# Mutating a nanobody against a DUF961 domain-containing protein

Target, a DUF961 domain-containing protein from Pseudonocardiaceae: MRNIPCDLSNYTARVAEVPGVKMGKDDQGREFEVTDRQTGEKKFVASLFLKAKVRGEKGEEVRFTLDADPGEGFEEGMVVELVAPRMSPYSFKNGNGETVSGVSFAAVGLKPVGASF

Starting nanobody: EVQLVESGGGLVQPGRSLTLSCAASGFTIDGYTMGWYRQAPGKQRELVAAISDDDIYYADSVKGRFTISRDNAKNSIYLQMNSLRPEDTALYYCALSLIPDLGVLSPDNLYWGQGTQVTVSS

In silico complex, binder last:
Amino acid sequence: MRNIPCDLSNYTARVAEVPGVKMGKDDQGREFEVTDRQTGEKKFVASLFLKAKVRGEKGEEVRFTLDADPGEGFEEGMVVELVAPRMSPYSFKNGNGETVSGVSFAAVGLKPVGASF
Amino acid sequence: EVQLVESGGGLVQPGRSLTLSCAASGFTIDGYTMGWYRQAPGKQRELVAAISDDDIYYADSVKGRFTISRDNAKNSIYLQMNSLRPEDTALYYCALSLIPDLGVLSPDNLYWGQGTQVTVSS
């Protein structure tokens, strides 16, 4: 299953790293820009610190792939809202027979909470 | 065991087309990142194109001429090479990353095929 809609309304999200163009790396560590397979448009990433609103949990830094340019004006520590967030779990064995598993996160975009700039 | 077998290389004249194929076995390619690299004599290997479920990349030197595609039913990726030039002459390698996202390709997680030779000459 891929791109499962997720409800993050119980979390505060803060910018950990300012949004930038999504970059891949080749076999020698050289960076390159990626594009959306369906649209051909540039993709963006943001690292957000997510912390539960209600109690007691430590926050986590989570990387989100954004479908479009989220716009300007984002700064580290800014409280933001993800537009239509979704998740894609993965689990597979690598060449050493070890299971590699995780979750990739994505959203349509990013906007400031209560923004009035 | 992951195995990648390239085919479709050959000698062609400039301006002609070739289609490279990479058939994978040992597990399903769905959800993985795959790509085509090439190495010309005396040069470093370079990434030509890459594809994941959601992302795609082309090197500037091939944009508009080459198209990467994936067929999960055949467990294969392809490289359609149009308008071939002498500078496209190289050994072309299929590569597989165990990581499903182009943004996290790493040399430590790549599997390689044996390569298929493409020669573009008059």
């Amino acid at each position: 299953m891929r791109n499962i809609p997720c409800d993050l309304s119980n979390y505060t999200a803060r910018v950990a790293e300012v949004p930038g163009v999504k970059m891949g790396k080749d076999d020698q560590g050289r960076e390159f820009e990626v594009t959306d397979r369906q649209t051909g448009e540039k993709k963006f990433v943001a690292s957000l610190f997510l912390k539960a609103k209600v109690r007691g949990e430590k926050g986590e830094e989570v990387r989100f792939t954004l479908d479009a340019d989220p716009g300007e004006g984002f700064e580290e520590g800014m409280v933001v809202e993800l537009v239509a967030p979704r998740m894609s779990p993965y689990s597979f064995k690598n060449g050493n027979g070890e299971t590699v598993s995780g979750v990739s996160f994505a959203a349509v975009g990013l906007k400031p909470v209560g923004a009035s700039f | 065991e992951v195995q990648l077998v390239e085919s479709g290389g050959g000698l062609v004249q400039p301006g002609r087309s070739l289609t490279l194929s990479c058939a994978a076995s040992g597990f399903t390619i769905d959800g993985y990142t795959m790509g085509w690299y090439r190495q010309a004599p005396g040069k470093q290997r370079e990434l030509v194109a890459a594809i994941s479920d959601d992302d795609i990349y082309y090197a500037d030197s091939v944009k508009g001429r080459f198209t990467i595609s994936r067929d999960n039913a055949k467990n294969s990726i392809y490289l359609q090479m149009n308008s071939l030039r002498p500078e496209d002459t190289a050994l072309y390698y299929c590569a597989l990353s165990l990581i499903p996202d182009l943004g996290v390709l790493s040399p430590d997680n790549l599997y390689w095929g044996q390569g298929t030779q493409v020669t573009v000459s008059s």

The site spans strands and loops. Initially, the nanobody's CDR2 loop meets a basic patch (target Arg2, Lys22, Arg37 and Lys43), CDR3 covers target Tyr90 and Phe92, and framework residues gather around target Asp27.

Every structure and every effect on binding here is computed by a model, not measured. Numbering is sequential along each chain, and residues are the binder's unless marked as the target's. Each candidate is compared with the parent sequence, the best design so far.

## CDR3 and CDR1

What does Pro100Leu do in CDR3?

Prediction: It scores below the parent sequence. Pro100 rests against target Tyr90 and Phe92, whereas the leucine candidate cannot be placed reliably. Proline's rigid ring may shape the loop for this aromatic surface.

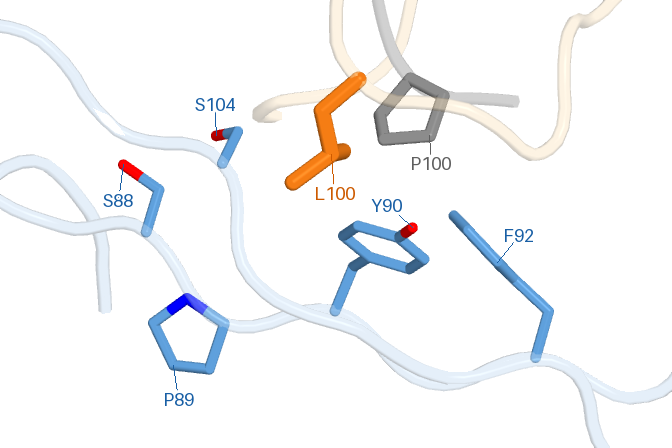
Pro100Leu near target Tyr90 and Phe92, with the old side chain gray, the new one orange and target residues blue. Here and below, any dashes link polar atoms that lie close in one sampled model; the description keeps to bonds found in a majority of the models.

What about Ile29Ser in CDR1?

Prediction: Predicted binding is greatly improved, and the mutation is carried forward. Neither residue holds a steady target contact here, while Tyr32 loses target Phe92 and Leu98 loses target Asn94. The contacts do not explain the gain.

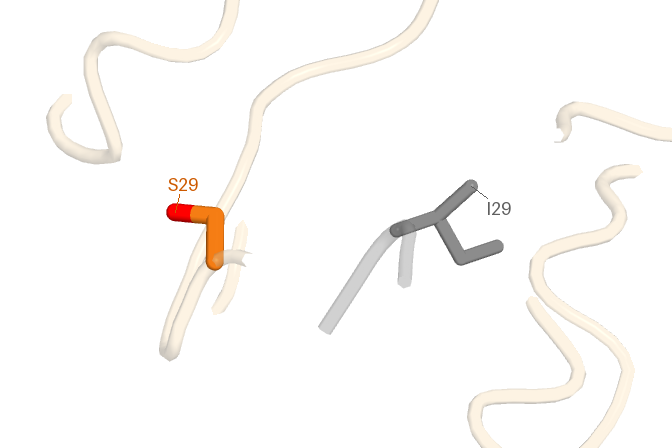
Ile29Ser, with the old binder laid onto the new pose and no target residue close enough to draw.

How does Leu105Val fare in CDR3?

Prediction: It outperforms the parent sequence in silico and is kept. Both side chains only graze target Lys25, so the shorter one's advantage is unexplained.

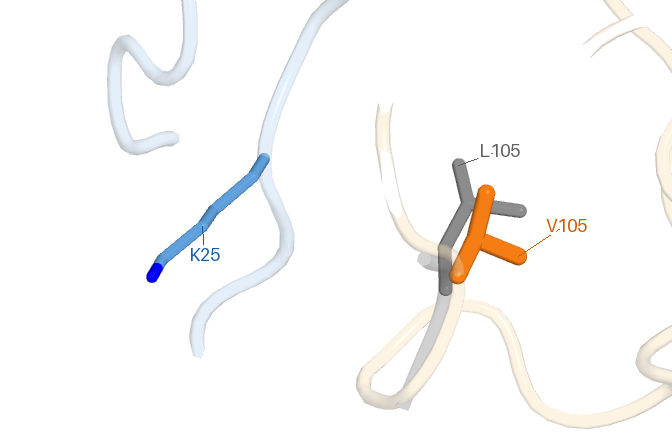
Leu105Val beside target Lys25.

## The basic patch and the aromatic strand

What follows from Asp53Arg, Asp54Arg and Ile56Tyr in CDR2?

Prediction: The combination is computed to be unfavorable. The aspartates' salt bridges to target Arg2 disappear, leaving Arg53 near that positive charge and Arg54 near target Lys43 and Arg86. Tyr56 keeps the backbone pairing with target Thr35. Repulsion is a plausible cause, although no mutation is isolated.

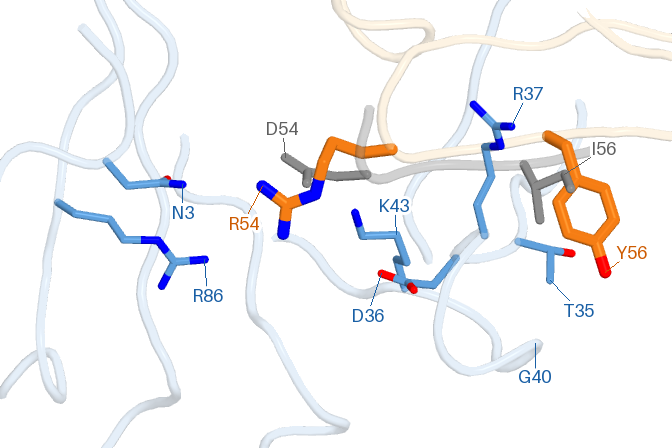
Asp54Arg and Ile56Tyr with target Thr35, Arg37, Lys43 and Arg86.

What happens with Gly31Asn in CDR1 plus Leu98Pro and Val104Arg in CDR3?

Prediction: This candidate scores above the parent sequence and replaces it. Asn31 brushes target Arg2, Pro89 and Tyr90, where glycine had no steady contact. Pro98 retains target Phe92 and adds target Val100. Val104 hardly reached target Arg63, but Arg104 lies against it and hydrogen-bonds to its backbone despite their like charges. Elsewhere, Val2 gains target Phe92 and Asn94, and Gly26 forms a backbone hydrogen bond with target Gly95. The credit belongs to the set.

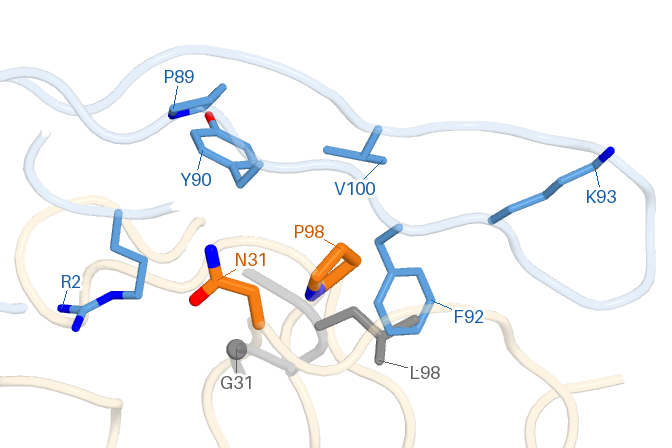
Leu98Pro and Gly31Asn with target Arg2, Tyr90, Phe92 and Val100.

What does Asp54Tyr do in CDR2?

Prediction: Predicted binding is essentially unchanged, so Asp54 stays. Tyrosine trades the salt bridge with target Arg2 for packing against it and a hydrogen bond to target Asn3. Backbone hydrogen bonds to target Arg37 and Lys43 persist and may matter more than the charge.

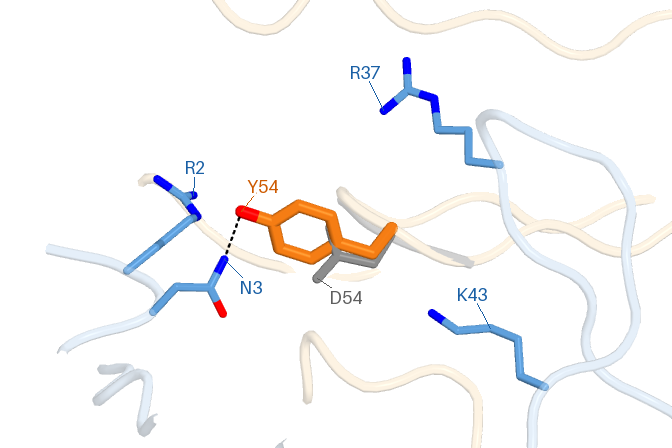
Asp54Tyr among target Arg2, Asn3, Arg37 and Lys43.

How does Asn31Val in CDR1 fare with Leu96Ile and Arg104Asp in CDR3?

Prediction: The candidate scores far below the parent sequence. Val31 makes firmer contact with target Arg2, but Ile96 loses leucine's contact with target Phe92. Asp104 forms a salt bridge with target Arg63 in place of arginine's packing and hydrogen bond, and the Val2 and Gly26 contacts vanish. Complementary charge apparently cannot offset the losses.

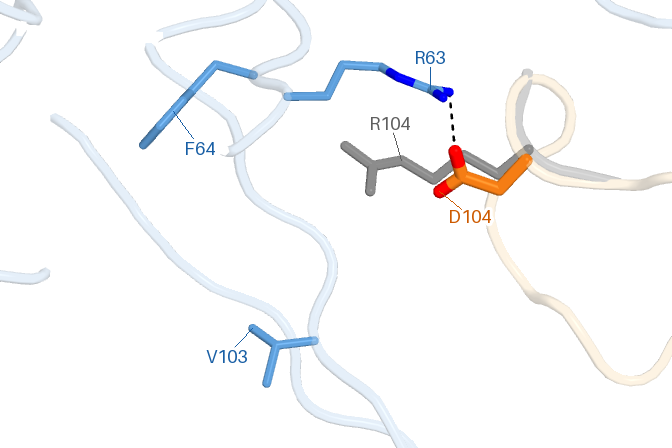
Arg104Asp near target Arg63, Phe64 and Val103.

What about Ser29Leu and Asn31Phe in CDR1 with Val105Leu in CDR3?

Prediction: Predicted binding is sharply reduced. In the current parent sequence, Ser29 hydrogen-bonds to the backbone of target Ser91 and touches target Phe92; leucine, lacking a hydroxyl, only skims them. Phe31 settles against target Arg2 and Leu105 against target Phe32, but Val2, Gly26 and Tyr32 lose contacts. Undoing the earlier gains at positions 29 and 105 probably contributes.

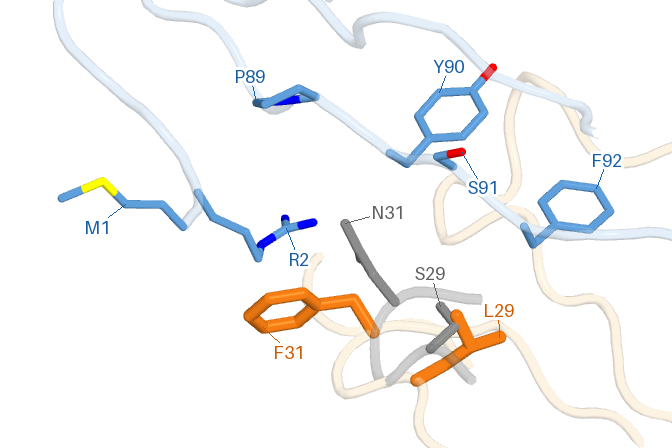
Asn31Phe and Ser29Leu with target Arg2, Ser91 and Phe92.

What is the effect of Ile99Pro in CDR3?

Prediction: It is expected to hurt. Both residues contact target Tyr90, but Val2 and Gly26 disengage while Asp30 picks up target Met1 and Arg2. Proline's constrained backbone may shift how the binder sits.

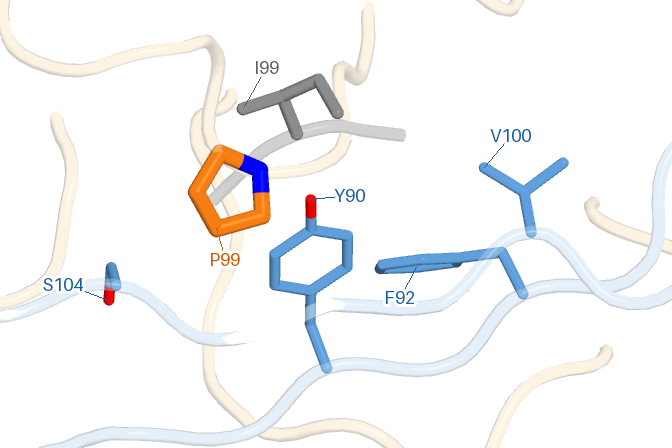
Ile99Pro near target Tyr90, Phe92 and Val100.

## Contacts across the CDR loops

What comes of Ser29Arg in CDR1, Asp53Ala in CDR2 and Tyr111Asn in CDR3?

Prediction: The candidate underperforms in silico. Arg29 preserves the hydrogen bond to target Ser91. Ala53 gives up the salt bridge with target Arg2, though its backbone bonds to target Arg37, and Asn111 loses tyrosine's contacts with target Phe92 and Asn94. Either loss could contribute.

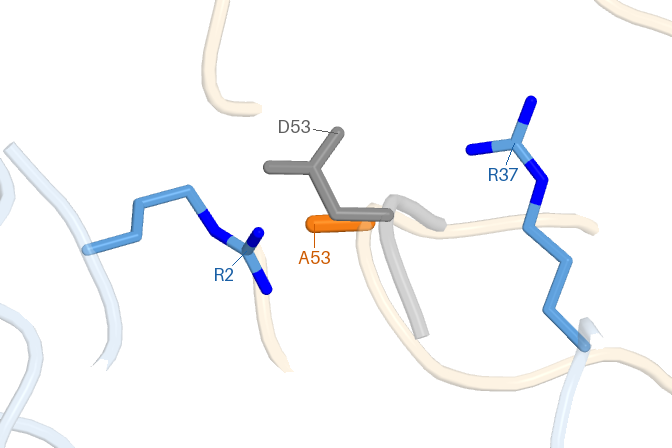
Asp53Ala with target Arg2 and Arg37.

How does Asp55Asn fare in CDR2?

Prediction: It scores below the parent sequence. Asp55 forms salt bridges with target Lys22 and Lys43, whereas asparagine hydrogen-bonds to the first and leans on the second. Ser52 and Asp54 also lose polar contacts. Since size hardly changes, the missing charge is the likely cause.

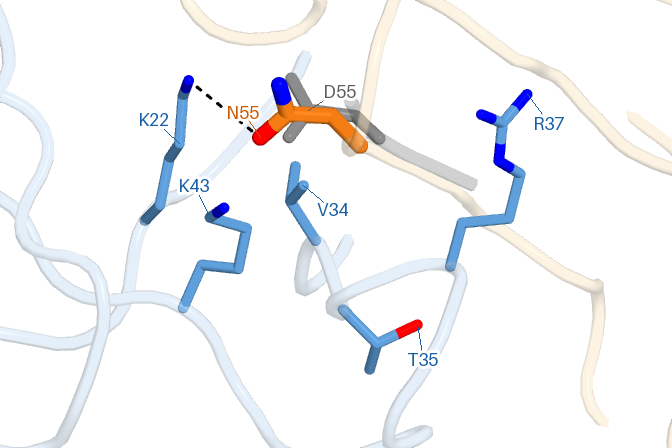
Asp55Asn with target Lys22, Val34 and Lys43.

What does Gly103Trp do in CDR3?

Prediction: It is computed to be unfavorable. Glycine's backbone hydrogen bond to target Arg63 is lost, and tryptophan makes only glancing contact with target Gly24 and Lys25. The loop may need glycine's small size or flexibility.

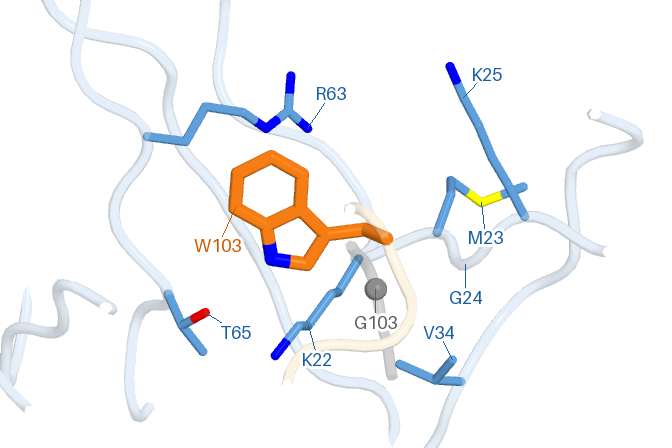
Gly103Trp near target Gly24, Lys25 and Arg63.

What happens with Tyr32Leu in CDR1, Tyr57Met in CDR2 and Arg104Trp in CDR3?

Prediction: The combination underperforms by a wide margin in silico. Met57 keeps target Phe32 and adds target Gly24 and Val34. However, Leu32 loses target Phe92, Trp104 loses target Arg63, and Val2 disengages. These losses plausibly outweigh methionine's broader contact.

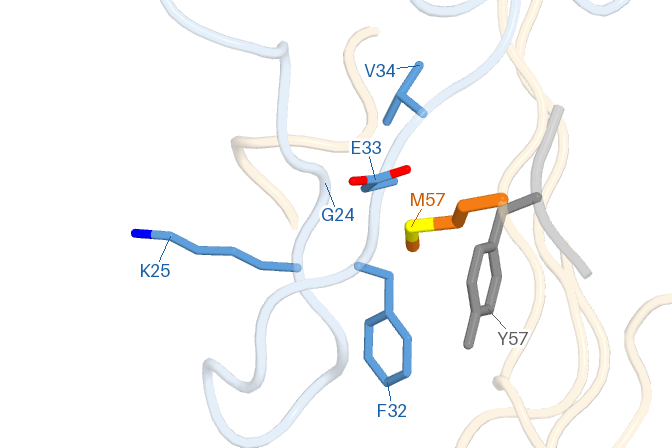
Tyr57Met with target Gly24, Phe32 and Val34.

What about Ser29Ile in CDR1, Ile51Glu in CDR2 and Ile99Thr in CDR3?

Prediction: Predicted binding is reduced. Glu51 turns packing against target Arg37 into a salt bridge, but Ile29 loses target Ser91 and Phe92, and Thr99 leaves target Tyr90. Val2 and Gly26 also let go, although Asn31, Tyr32 and Pro98 gain contacts. The result fits the earlier preference for Ser29 without isolating it.

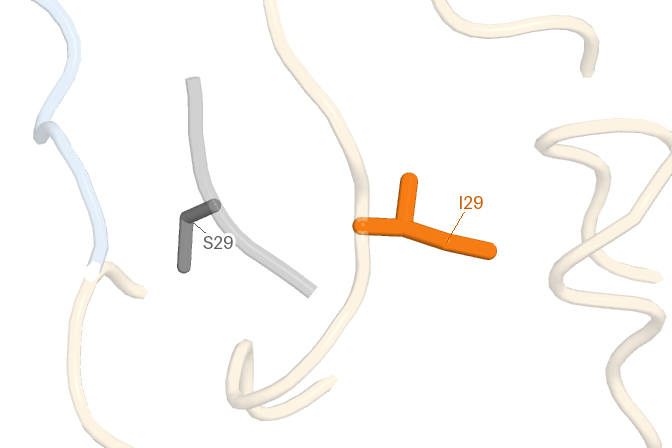
Ser29Ile, with the old binder overlaid on the new pose and no target residue near enough to show.

## CDR2 and the target's lysines

What follows from Asp55Lys in CDR2 with Arg104Gln and Tyr111Trp in CDR3?

Prediction: The set is expected to hurt substantially. No reliable pose emerges, so the new contacts are unknown. Lys55 would bring positive charge to where aspartate pairs with target Lys22 and Lys43, while the other mutations put contacts with target Arg63, Phe92 and Asn94 at risk.

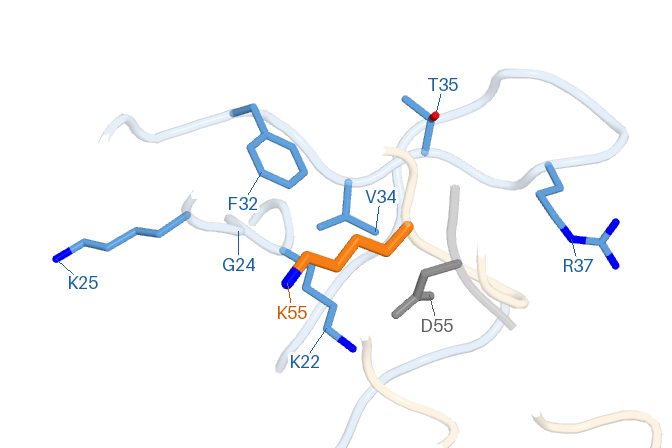
Asp55Lys with target Lys22, Val34 and Arg37.

What is the effect of Asp55Leu in CDR2?

Prediction: It underperforms the parent sequence in silico. Leucine nestles against target Lys22, Val34 and Lys43 but cannot form aspartate's salt bridges. Hydrophobic contact seems a poor substitute for negative charge here.

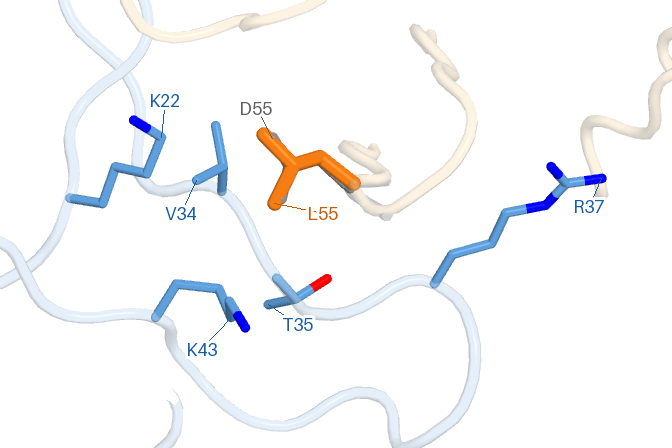
Asp55Leu among target Lys22, Val34 and Lys43.

How does Asp54Gln fare in CDR2?

Prediction: It scores about level with the parent sequence and is not kept. The salt bridge to target Arg2 goes, but backbone hydrogen bonds to target Arg37 and Lys43 remain. As with tyrosine, the negative charge appears dispensable.

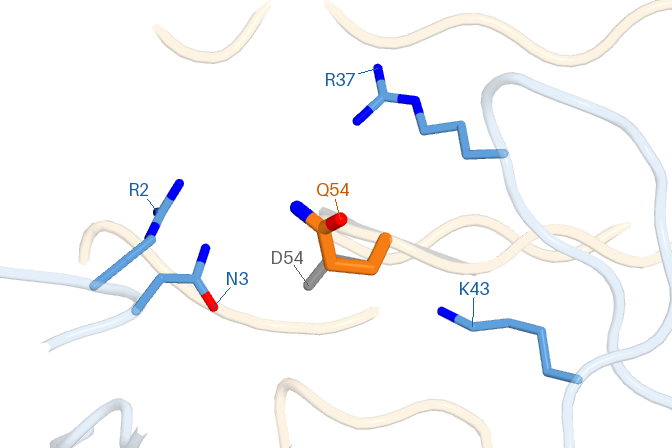
Asp54Gln with target Arg2, Arg37 and Lys43.

## What this target wants from a binder

The best design carries Ile29Ser, Gly31Asn, Leu98Pro, Val104Arg and Leu105Val. Its predicted binding is far better than the starting nanobody's, and its interface is modelled with confidence.

Best sequence: EVQLVESGGGLVQPGRSLTLSCAASGFTSDNYTMGWYRQAPGKQRELVAAISDDDIYYADSVKGRFTISRDNAKNSIYLQMNSLRPEDTALYYCALSPIPDLGRVSPDNLYWGQGTQVTVSS

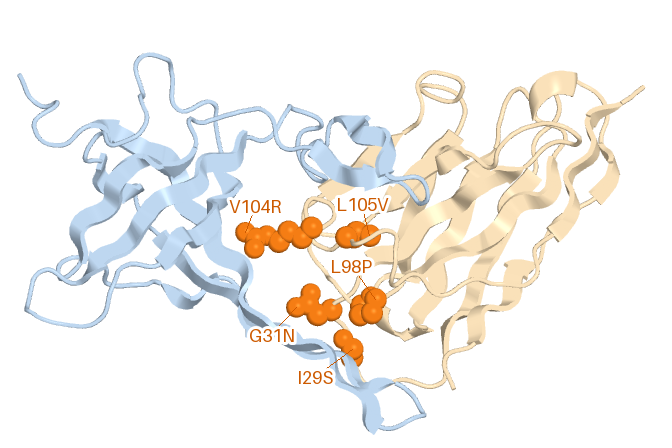
The final complex, with the target pale blue, the binder pale orange and side chains that differ from the start as orange spheres.

At the basic patch, the predictions favor a negative side chain at position 55, paired with target Lys22 and Lys43. Position 54 bonds through its backbone and tolerates tyrosine or glutamine. Asp53 pairs with target Arg2, though its contribution is never isolated.

Around target Tyr90 and Phe92, they favor small, polar Ser29 and the hydrophobic Ile99 and Pro100. Tyr32, Leu96, Pro98 and Tyr111 add aromatic or nonpolar contact, with support only from combined mutations. Further along CDR3, they favor Gly103, valine over leucine at 105 and, as part of a set, Arg104 against target Arg63. The framework contacts with target Asp27 remain untested.

The predictions argue against neutralizing Asp55, adding bulk at 103 and, less certainly, placing positive charges at 53 to 55. A new salt bridge is no guarantee of better predicted binding when packing and backbone hydrogen bonds are lost alongside it.